Side-chain replacements in a nanobody against the toxin RelE

A glutamine on a helix of RelE, a bacterial addiction module toxin, lies at the center of the site studied here. All three binding loops (CDRs) of the starting nanobody meet around it, while CDR3 also pairs its backbone with a neighboring target strand. All structures and binding effects below are computed predictions, and none comes from an experiment.

Target sequence: MPTSYKFLITKRAKQDLDKLPVTIRKRIRDKLQFFIANDEPLHFAEKLKERKEGDYRFRIGAYRIVVIVEEKIIYIVRVQHRREVYRK

Starting nanobody: QVQLVESGGGLVQAGGSLRLSCGASGTSVSDIFVGWYRQASGKQRELVASISPSGNTNYADSVKGRFTISRDNAKNTVYLQMNSLKPEDTAVYYCKALKWDYLVLDDYWGQGTQVTVSS

This is the structural model for those sequences.
């Protein structure tokens, strides 16, 4: 089988997820599975121009999933509510 | 360890039906995302149907209304019911599982089963 993208959740992103209600965490994990099931999962994401936050950002409801991409590994580095992103 | 075995493929006339099975071992099918993919000769592999651990389903536009994905937890099997088959549905069909292993999302593939739809 050809190589495909893989998600890895960083320790910091896990801390972000752990603060969320169980139903929201499940929704996020389900959506990540759906994204990676597609050949081009980054088509679901917005490319970020400001490198300090990450390479791409997925939208899942009111939440933003910030990632860094290296080869075929998508590192999930932050999970933030939409209002928290704008307060920066 | 997760293993997937497909079955149910074969030769069928246009307009006919087939049911594919994806039998899982090493995990419960209720804990995994399962997708059915197909690859026609000379074409890229495409996702045709999926079912999440939560039970949410998705279908490619080309198969909506004709294909149904379902899950039988007691038999630890995911099915793809294919109705109103067309020659363009001819392909090798694969099942794929995605399972979270702590912070890593791992994938597992079956070996594939051939579906041939004749005119």
């Amino acid at each position: 089988m050809p190589t495909s993208y893989k998600f890895l959740i960083t320790k910091r992103a896990k801390q972000d997820l752990d603060k969320l209600p169980v139903t929201i965490r499940k929704r996020i994990r389900d959506k990540l599975q759906f994204f990676i099931a597609n050949d081009e999962p980054l088509h679901f994401a917005e490319k970020l121009k400001e490198r300090k936050e990450g390479d791409y950002r997925f939208r899942i409801g009111a939440y933003r999933i910030v990632v860094i991409v290296e080869e075929k590994i998508i590192y999930i580095v932050r999970v933030q509510h939409r209002r928290e992103v704008y307060r920066k | 360890q997760v293993q997937l075995v497909e079955s149910g493929g074969g030769l069928v006339q246009a307009g006919g039906s087939l049911r594919l099975s994806c039998g899982a071992s090493g995990t419960s099918v209720s804990d995994i995302f399962v997708g059915w993919y197909r690859q026609a000769s000379g074409k890229q592999r495409e996702l045709v149907a999926s079912i999440s651990p939560s039970g949410n389903t998705n279908y490619a536009d080309s198969v909506k209304g004709r294909f149904t994905i379902s899950r039988d937890n007691a038999k630890n099997t995911v099915y793809l019911q294919m109705n109103s088959l067309k020659p363009e549905d001819t392909a090798v069909y694969y099942c794929k599982a995605l399972k979270w292993d702590y912070l890593v999302l791992d994938d597992y593939w079956g070996q594939g089963t051939q579906v041939t739809v004749s005119s």

Numbering runs sequentially along each chain, with no antibody scheme, and the central glutamine is target Q33. Each variant is made from and compared with the reference, the best design so far.

1. Q: Binder V104, in CDR3, rests against K6 and L8 on the target strand. What does V104E do? A: Predicted binding is stronger, and this variant becomes the reference. E104 keeps those contacts and adds a salt bridge to target K6, while binder L105 gains a backbone hydrogen bond to the same lysine. Placing a negative charge beside a positive one probably explains the gain.

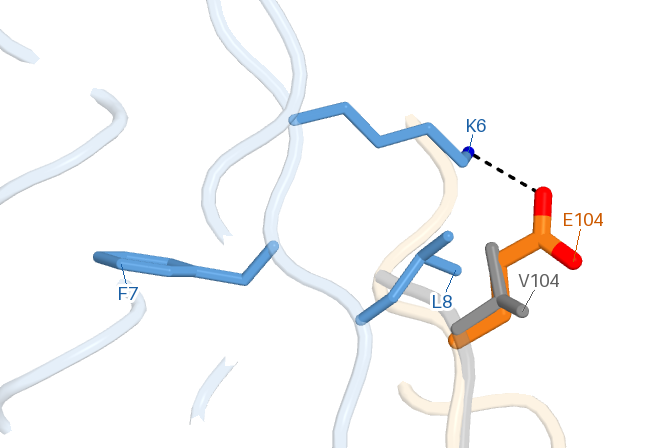
V104E beside target K6, F7 and L8, with the old side chain gray, the new one orange and target residues blue. Throughout, dashed lines are the polar contacts of just the one model drawn; the discussion ignores those that don't recur across predictions.

2. Q: Binder P53, in CDR2, touches target Q33. In CDR3, L105 lies against target F7 and Q33, and its backbone hydrogen-bonds to K6 and F7. How does P53A+L105N fare? A: It is predicted to bind more weakly and is set aside. No reliable bound arrangement emerges, so contacts cannot show which replacement is responsible.

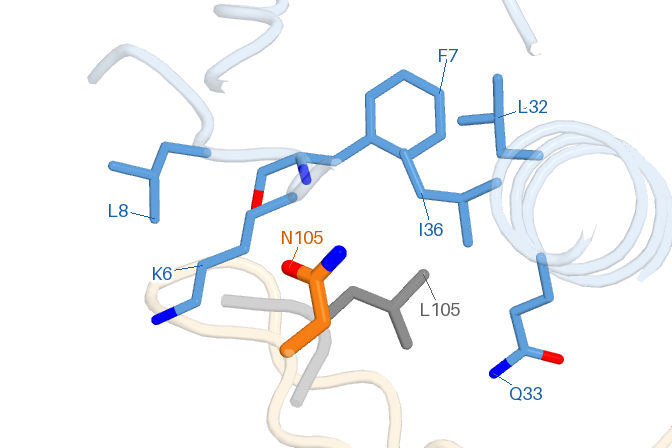
L105N with target K6, F7, L8, L32, Q33 and I36.

3. Q: Binder L103, in CDR3, pairs its backbone with target I9 and nestles against I9 and K14. What follows from L103F? A: Predicted binding is far weaker, so L103 stays. The complex cannot be modelled with confidence. Both side chains are hydrophobic, but a broad, rigid ring may not fit where the branched leucine does.

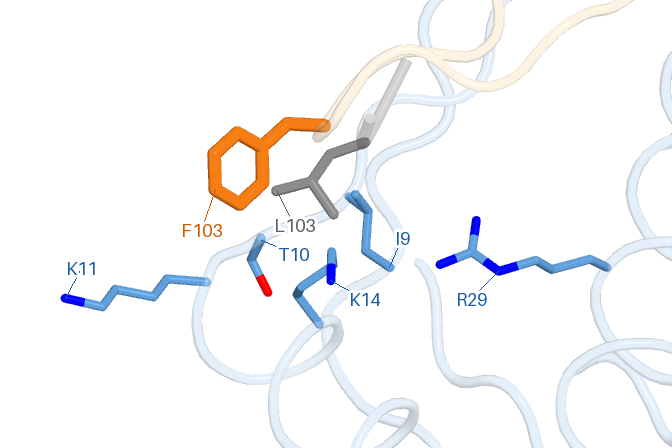
L103F among target I9, T10, K11, K14 and R29.

4. Q: Binder F33, in CDR1, covers target Q33, F34 and A37, while S52, in CDR2, grazes target D30. What is the effect of F33M+S52N? A: This is expected to be a much weaker binder, and neither replacement is kept. Its placement on the target is uncertain. Losing a flat ring against the helix or crowding position 52 could each contribute.

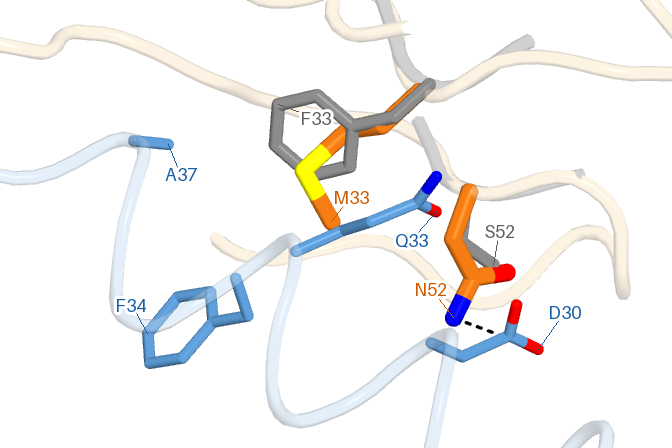
F33M+S52N facing target D30, Q33, F34 and A37.

5. Q: In CDR3, W100 contacts target I9, R29, L32 and Q33 and hydrogen-bonds to the R29 backbone. Binder L103 meets target I9 and K14. What happens with W100F+L103F? A: The variant is predicted to bind far more weakly and is dropped. It yields no dependable structure of the complex. Phenylalanine lacks tryptophan's ring NH donor, but L103F is already damaging alone, so the cost of W100F is unknown.

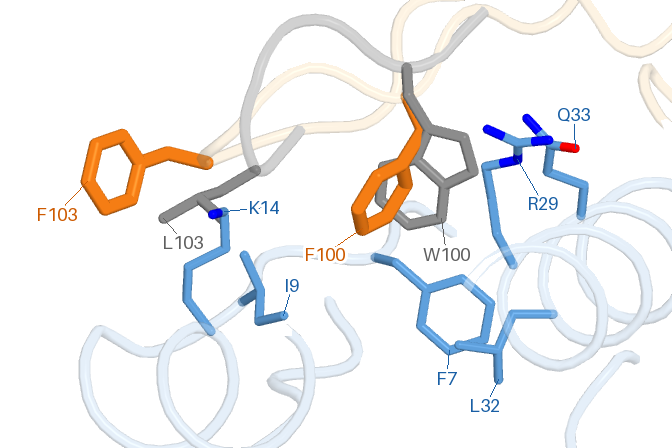
W100F+L103F with target F7, I9, K14, R29, L32 and Q33.

6. Q: Binder D106, in CDR3, forms a salt bridge with target K6. How does D106N compare? A: It is predicted to bind more tightly and joins V104E in the reference. N106 makes a hydrogen bond to target K6, while the backbone of binder L105 loses its own. The contacts do not readily explain the gain. With E104 already pairing with that lysine, a second acid may bring more repulsion and desolvation cost than benefit.

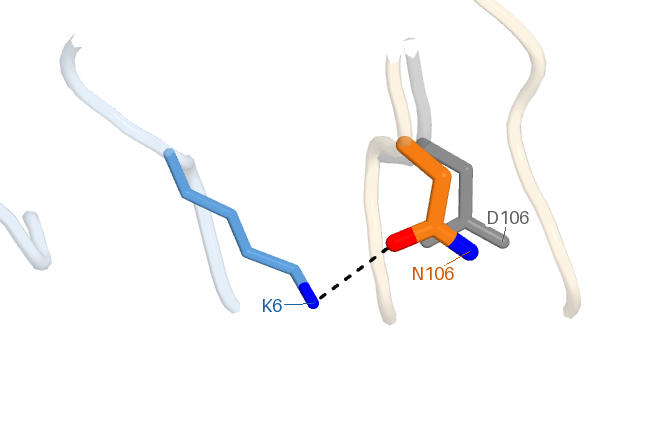
D106N next to target K6.

7. Q: In CDR2, P53 now sits against target D30 and Q33, and binder N58 against target F34. What does P53A+N58H do? A: Predicted binding is stronger, and both replacements enter the reference. A53 only brushes target K26 and D30, while H58 maintains the contact with target F34. The histidine ring may suit its aromatic neighbor, or alanine may relax the loop, but neither can be credited separately.

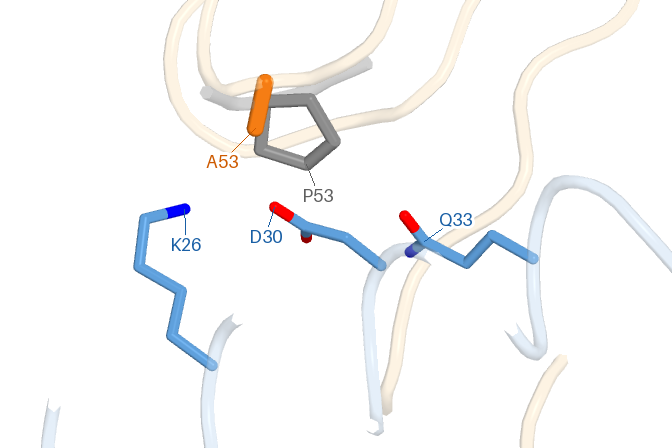
P53A near target K26, D30 and Q33.

8. Q: Binder L105 pairs its backbone with target F7 and contacts F7, Q33 and I36. What comes of L105D? A: It is expected to be a far weaker binder, so leucine remains. D105 loses the strand pairing and merely skims target K6 and L8. Binder W100 picks up target I76, but W100 and Y102 lose their hydrogen bonds to target R29, and binder L98 leaves target A37. The loop probably rearranges to avoid burying a charge among nonpolar groups.

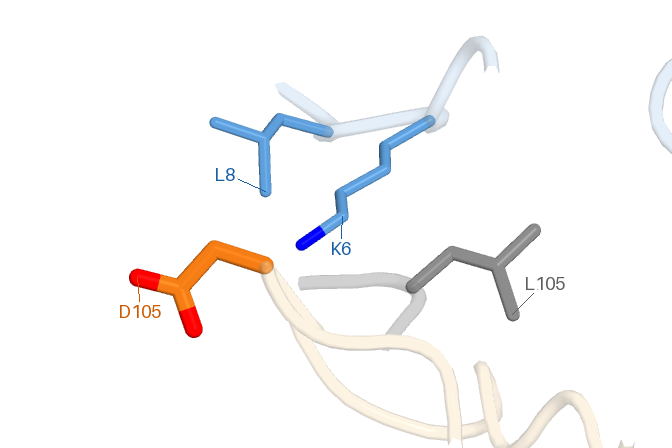
L105D with target K6 and L8, the old binder overlaid on the new pose.

9. Q: Binder S28, in CDR1, has no lasting contact with the target. What does S28L change? A: Predicted binding is about the same, and the reference stands. L28 finds no steady partner either, which may explain the result. Elsewhere, binder D107 gains a hydrogen bond to target S4, and framework L47 loses touch with target A37.

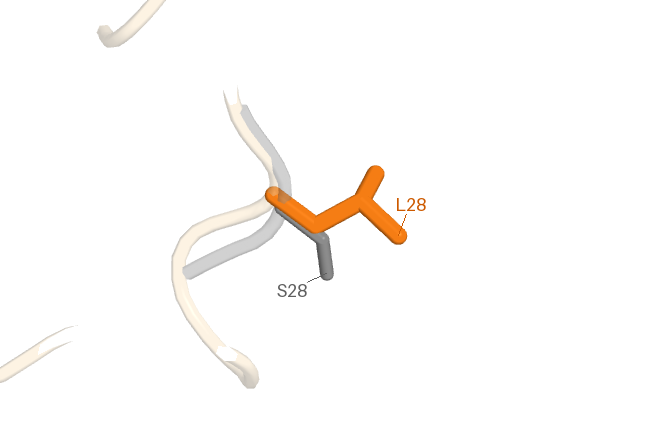
S28L, with no target residue near enough to draw.

10. Q: Binder L98, in CDR3, fits against target Q33, I36 and A37, and its backbone hydrogen-bonds to Q33. How does L98P fare? A: It is predicted to bind much more weakly and is discarded. No bound position can be assigned confidently. Proline removes the backbone NH and restricts the chain's geometry, so it may distort the base of CDR3.

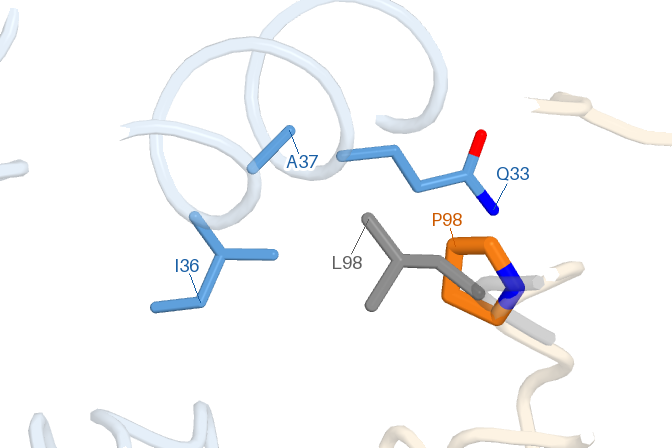
L98P opposite target Q33, I36 and A37.

11. Q: Binder S30, in CDR1, makes no persistent target contact. What results from S30T? A: Predicted binding is essentially unchanged, and serine is retained. T30 also stays free of steady contacts, so its extra methyl group apparently has nothing to engage.

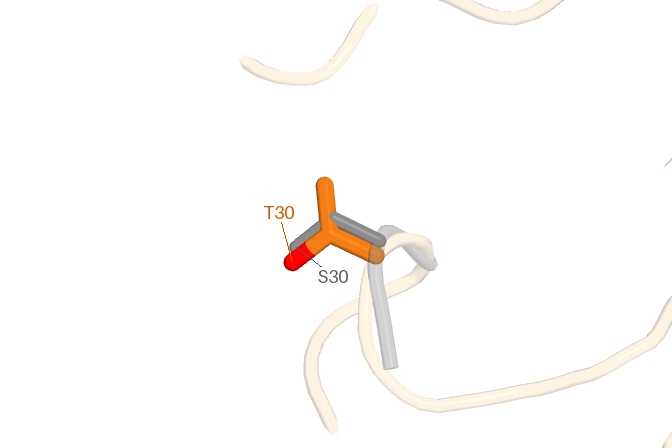
S30T, with no target residue within drawing range.

12. Q: Binder L105 lies against target F7, Q33 and I36 while bonding to the F7 backbone. What does L105S do? A: The variant is predicted to bind about as tightly as the reference, which stays in place. S105 gives up leucine's packing but keeps the strand pairing and adds a hydrogen bond to the target F7 backbone. Binder S52 and S54 gain contacts with target D30, and binder W100 with target F7. These gains may offset the loss, and they suggest that aspartate's problem is its charge more than the missing leucine.

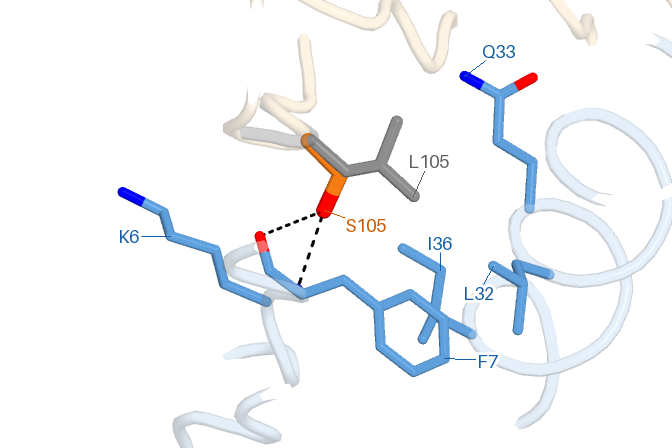
L105S amid target K6, F7, L32, Q33 and I36.

13. Q: Binder S28 has no regular partner on the target. How does S28A compare? A: It is expected to be a comparable binder and is not adopted. A28 likewise makes no stable contact. With serine, leucine and alanine performing alike, side-chain size seems to matter little here.

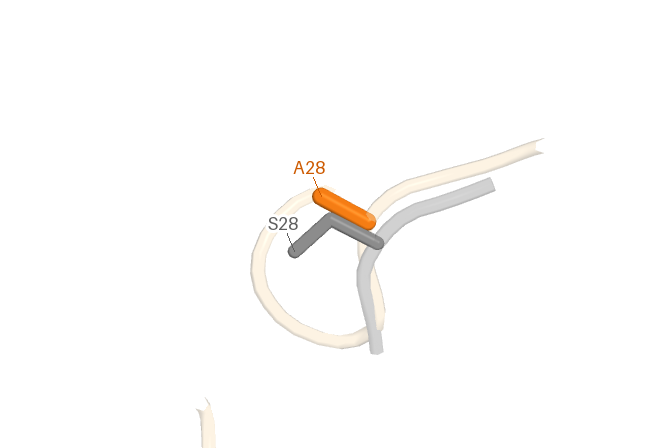
S28A, with no target residue close enough to appear.

14. Q: Binder G55, in CDR2, has no steady target contact, whereas L105 pairs with target F7 and touches F7, Q33 and I36. What follows from G55L+L105D? A: Predicted binding is far weaker, and the reference holds. The nanobody shifts, with D105 trading its strand pairing for contact with target K6 and L55 remaining unengaged. Binder Y102 reaches target L17, while binder L98 loses its hydrogen bond to target Q33 and its packing against I36 and A37. L105D alone could account for the decline, leaving the effect of G55L unresolved.

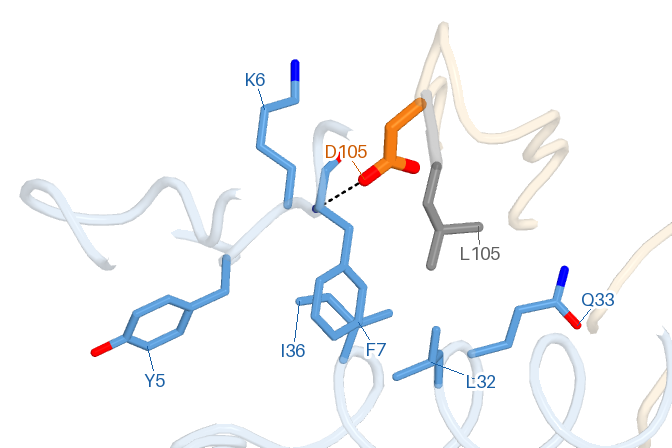
L105D with target Y5, K6, F7, L32, Q33 and I36.

15. Q: Binder H58, in CDR2, leans on target F34. What is the effect of H58I? A: Predicted binding stays roughly level, so histidine is kept. I58 still meets target F34, although binder F33 loses contact with that ring and binder L47 with target A37. An aromatic side chain appears unnecessary at position 58.

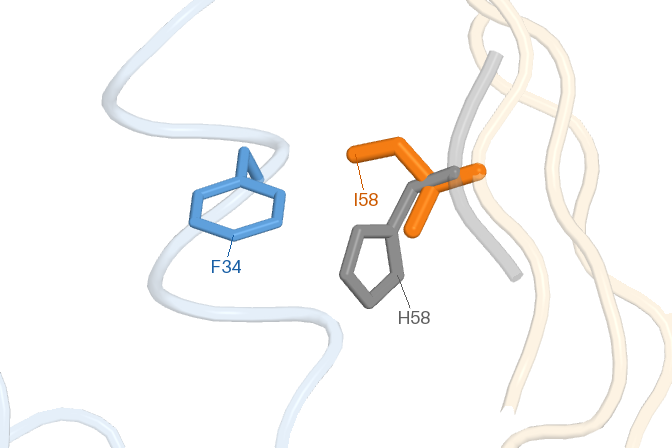
H58I beside target F34.

16. Q: Binder Y102, in CDR3, touches target K14 and hydrogen-bonds through its backbone to target R29. Binder S30 has no consistent partner. What does S30T+Y102G do? A: It is predicted to bind about equally well, and neither replacement is carried forward. G102 loses the K14 contact but preserves the backbone bond, while T30 remains unengaged. Since S30T alone is neutral, the tyrosine ring seems to contribute little.

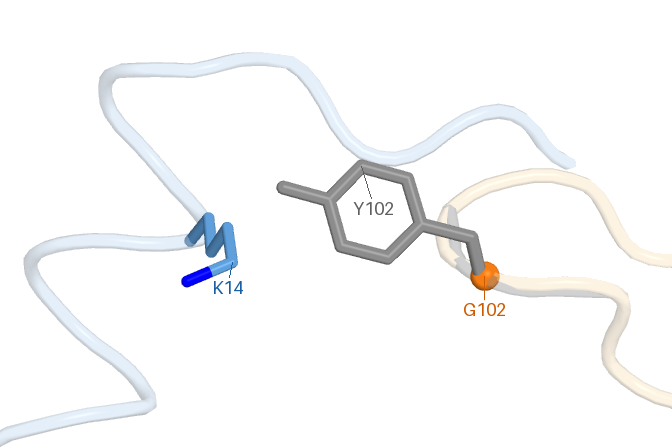
Y102G near target K14.

17. Q: Binder S54, in CDR2, hydrogen-bonds to target D30. What happens with S54N? A: There is little change in predicted binding, and S54 stays. N54 bonds to the same aspartate, while binder Y37 gains packing against target A37 and binder D107 a hydrogen bond to target S4. Either a hydroxyl or an amide can apparently serve as the donor to D30.

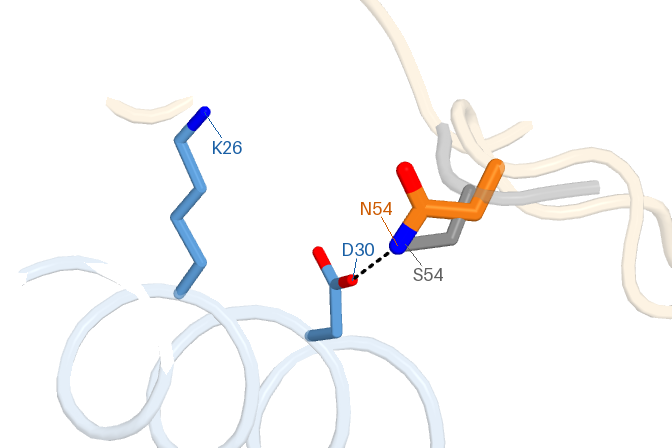
S54N with target K26 and D30.

18. Q: Binder L98 contacts target Q33, I36 and A37 and has a backbone hydrogen bond to Q33. How does L98K fare? A: This variant is expected to be a much weaker binder and is rejected. K98 retains all those contacts, and binder L105 loses its contact with target I36, which hardly explains so large a drop. Lysine's hydrocarbon stem can mimic leucine, but burying its charged tip is probably costly.

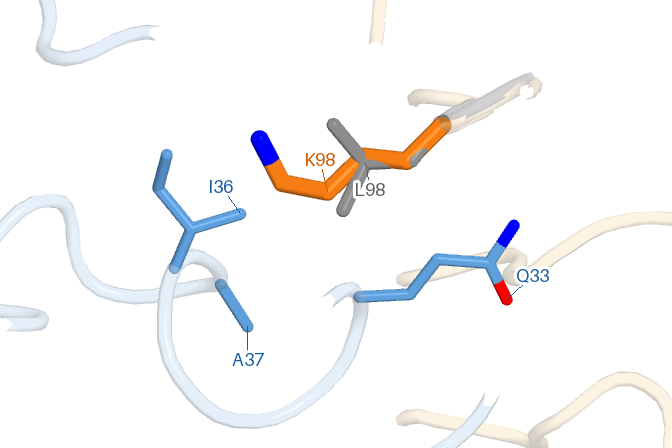
L98K against target Q33, I36 and A37.

19. Q: Binder S50, in CDR2, makes only glancing contact with target F34. What results from S50R? A: Predicted binding is far weaker, so serine remains. The bound arrangement is too uncertain to interpret. A long, charged arginine may find neither room nor an acidic partner in this spot.

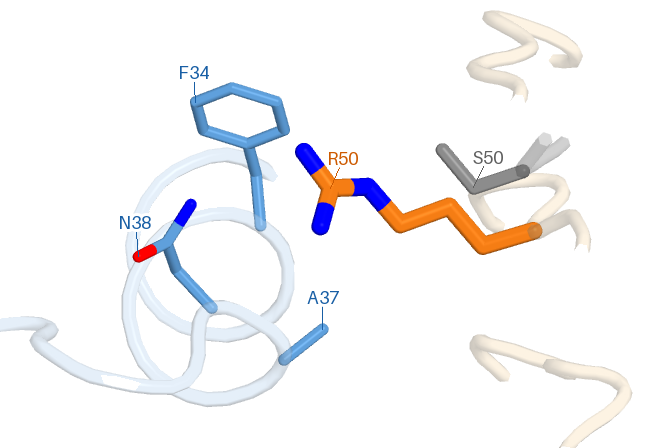
S50R facing target F34, A37 and N38.

The best design is variant 7, which carries P53A+N58H+V104E+D106N. It is predicted to bind far more tightly than the starting nanobody, and its interface is modelled with confidence.

Final nanobody: QVQLVESGGGLVQAGGSLRLSCGASGTSVSDIFVGWYRQASGKQRELVASISASGNTHYADSVKGRFTISRDNAKNTVYLQMNSLKPEDTAVYYCKALKWDYLELNDYWGQGTQVTVSS

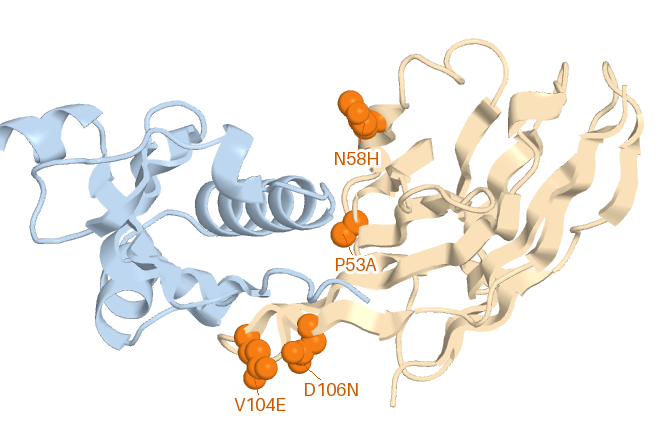
The whole final complex, with the target pale blue, the binder pale orange and side chains that differ from the start as orange spheres.

Along the target strand, the predictions favor a CDR3 whose backbone pairs with target I9 and F7 through binder positions 103 and 105. Leucine is much preferred to phenylalanine at 103. Position 105 accepts leucine or serine, both of which preserve the pairing. Around target K6, the favored combination is glutamate at binder 104 and neutral asparagine at 106.

On the helix, the modelled interface covers target Q33 and its nonpolar neighbors with binder F33, L98 and W100, supported by framework Y37 and L47 at target A37. The case for a hydrophobic side chain is clearest at 98, since F33 and W100 are replaced only alongside other residues. In CDR2, the predictions favor a small residue at 50 and alanine at 53 together with histidine at 58, where isoleucine does about as well. Serine or asparagine at 54 supplies a hydrogen bond to target D30. The side chains at binder 28, 30 and 102 appear to matter little.

The predictions argue against charge beside the target's nonpolar surface, as in L98K and L105D, against proline at 98, and against added bulk at 50 or 103. They favor adding a charge where it meets an opposite one and leaves the backbone pairing intact.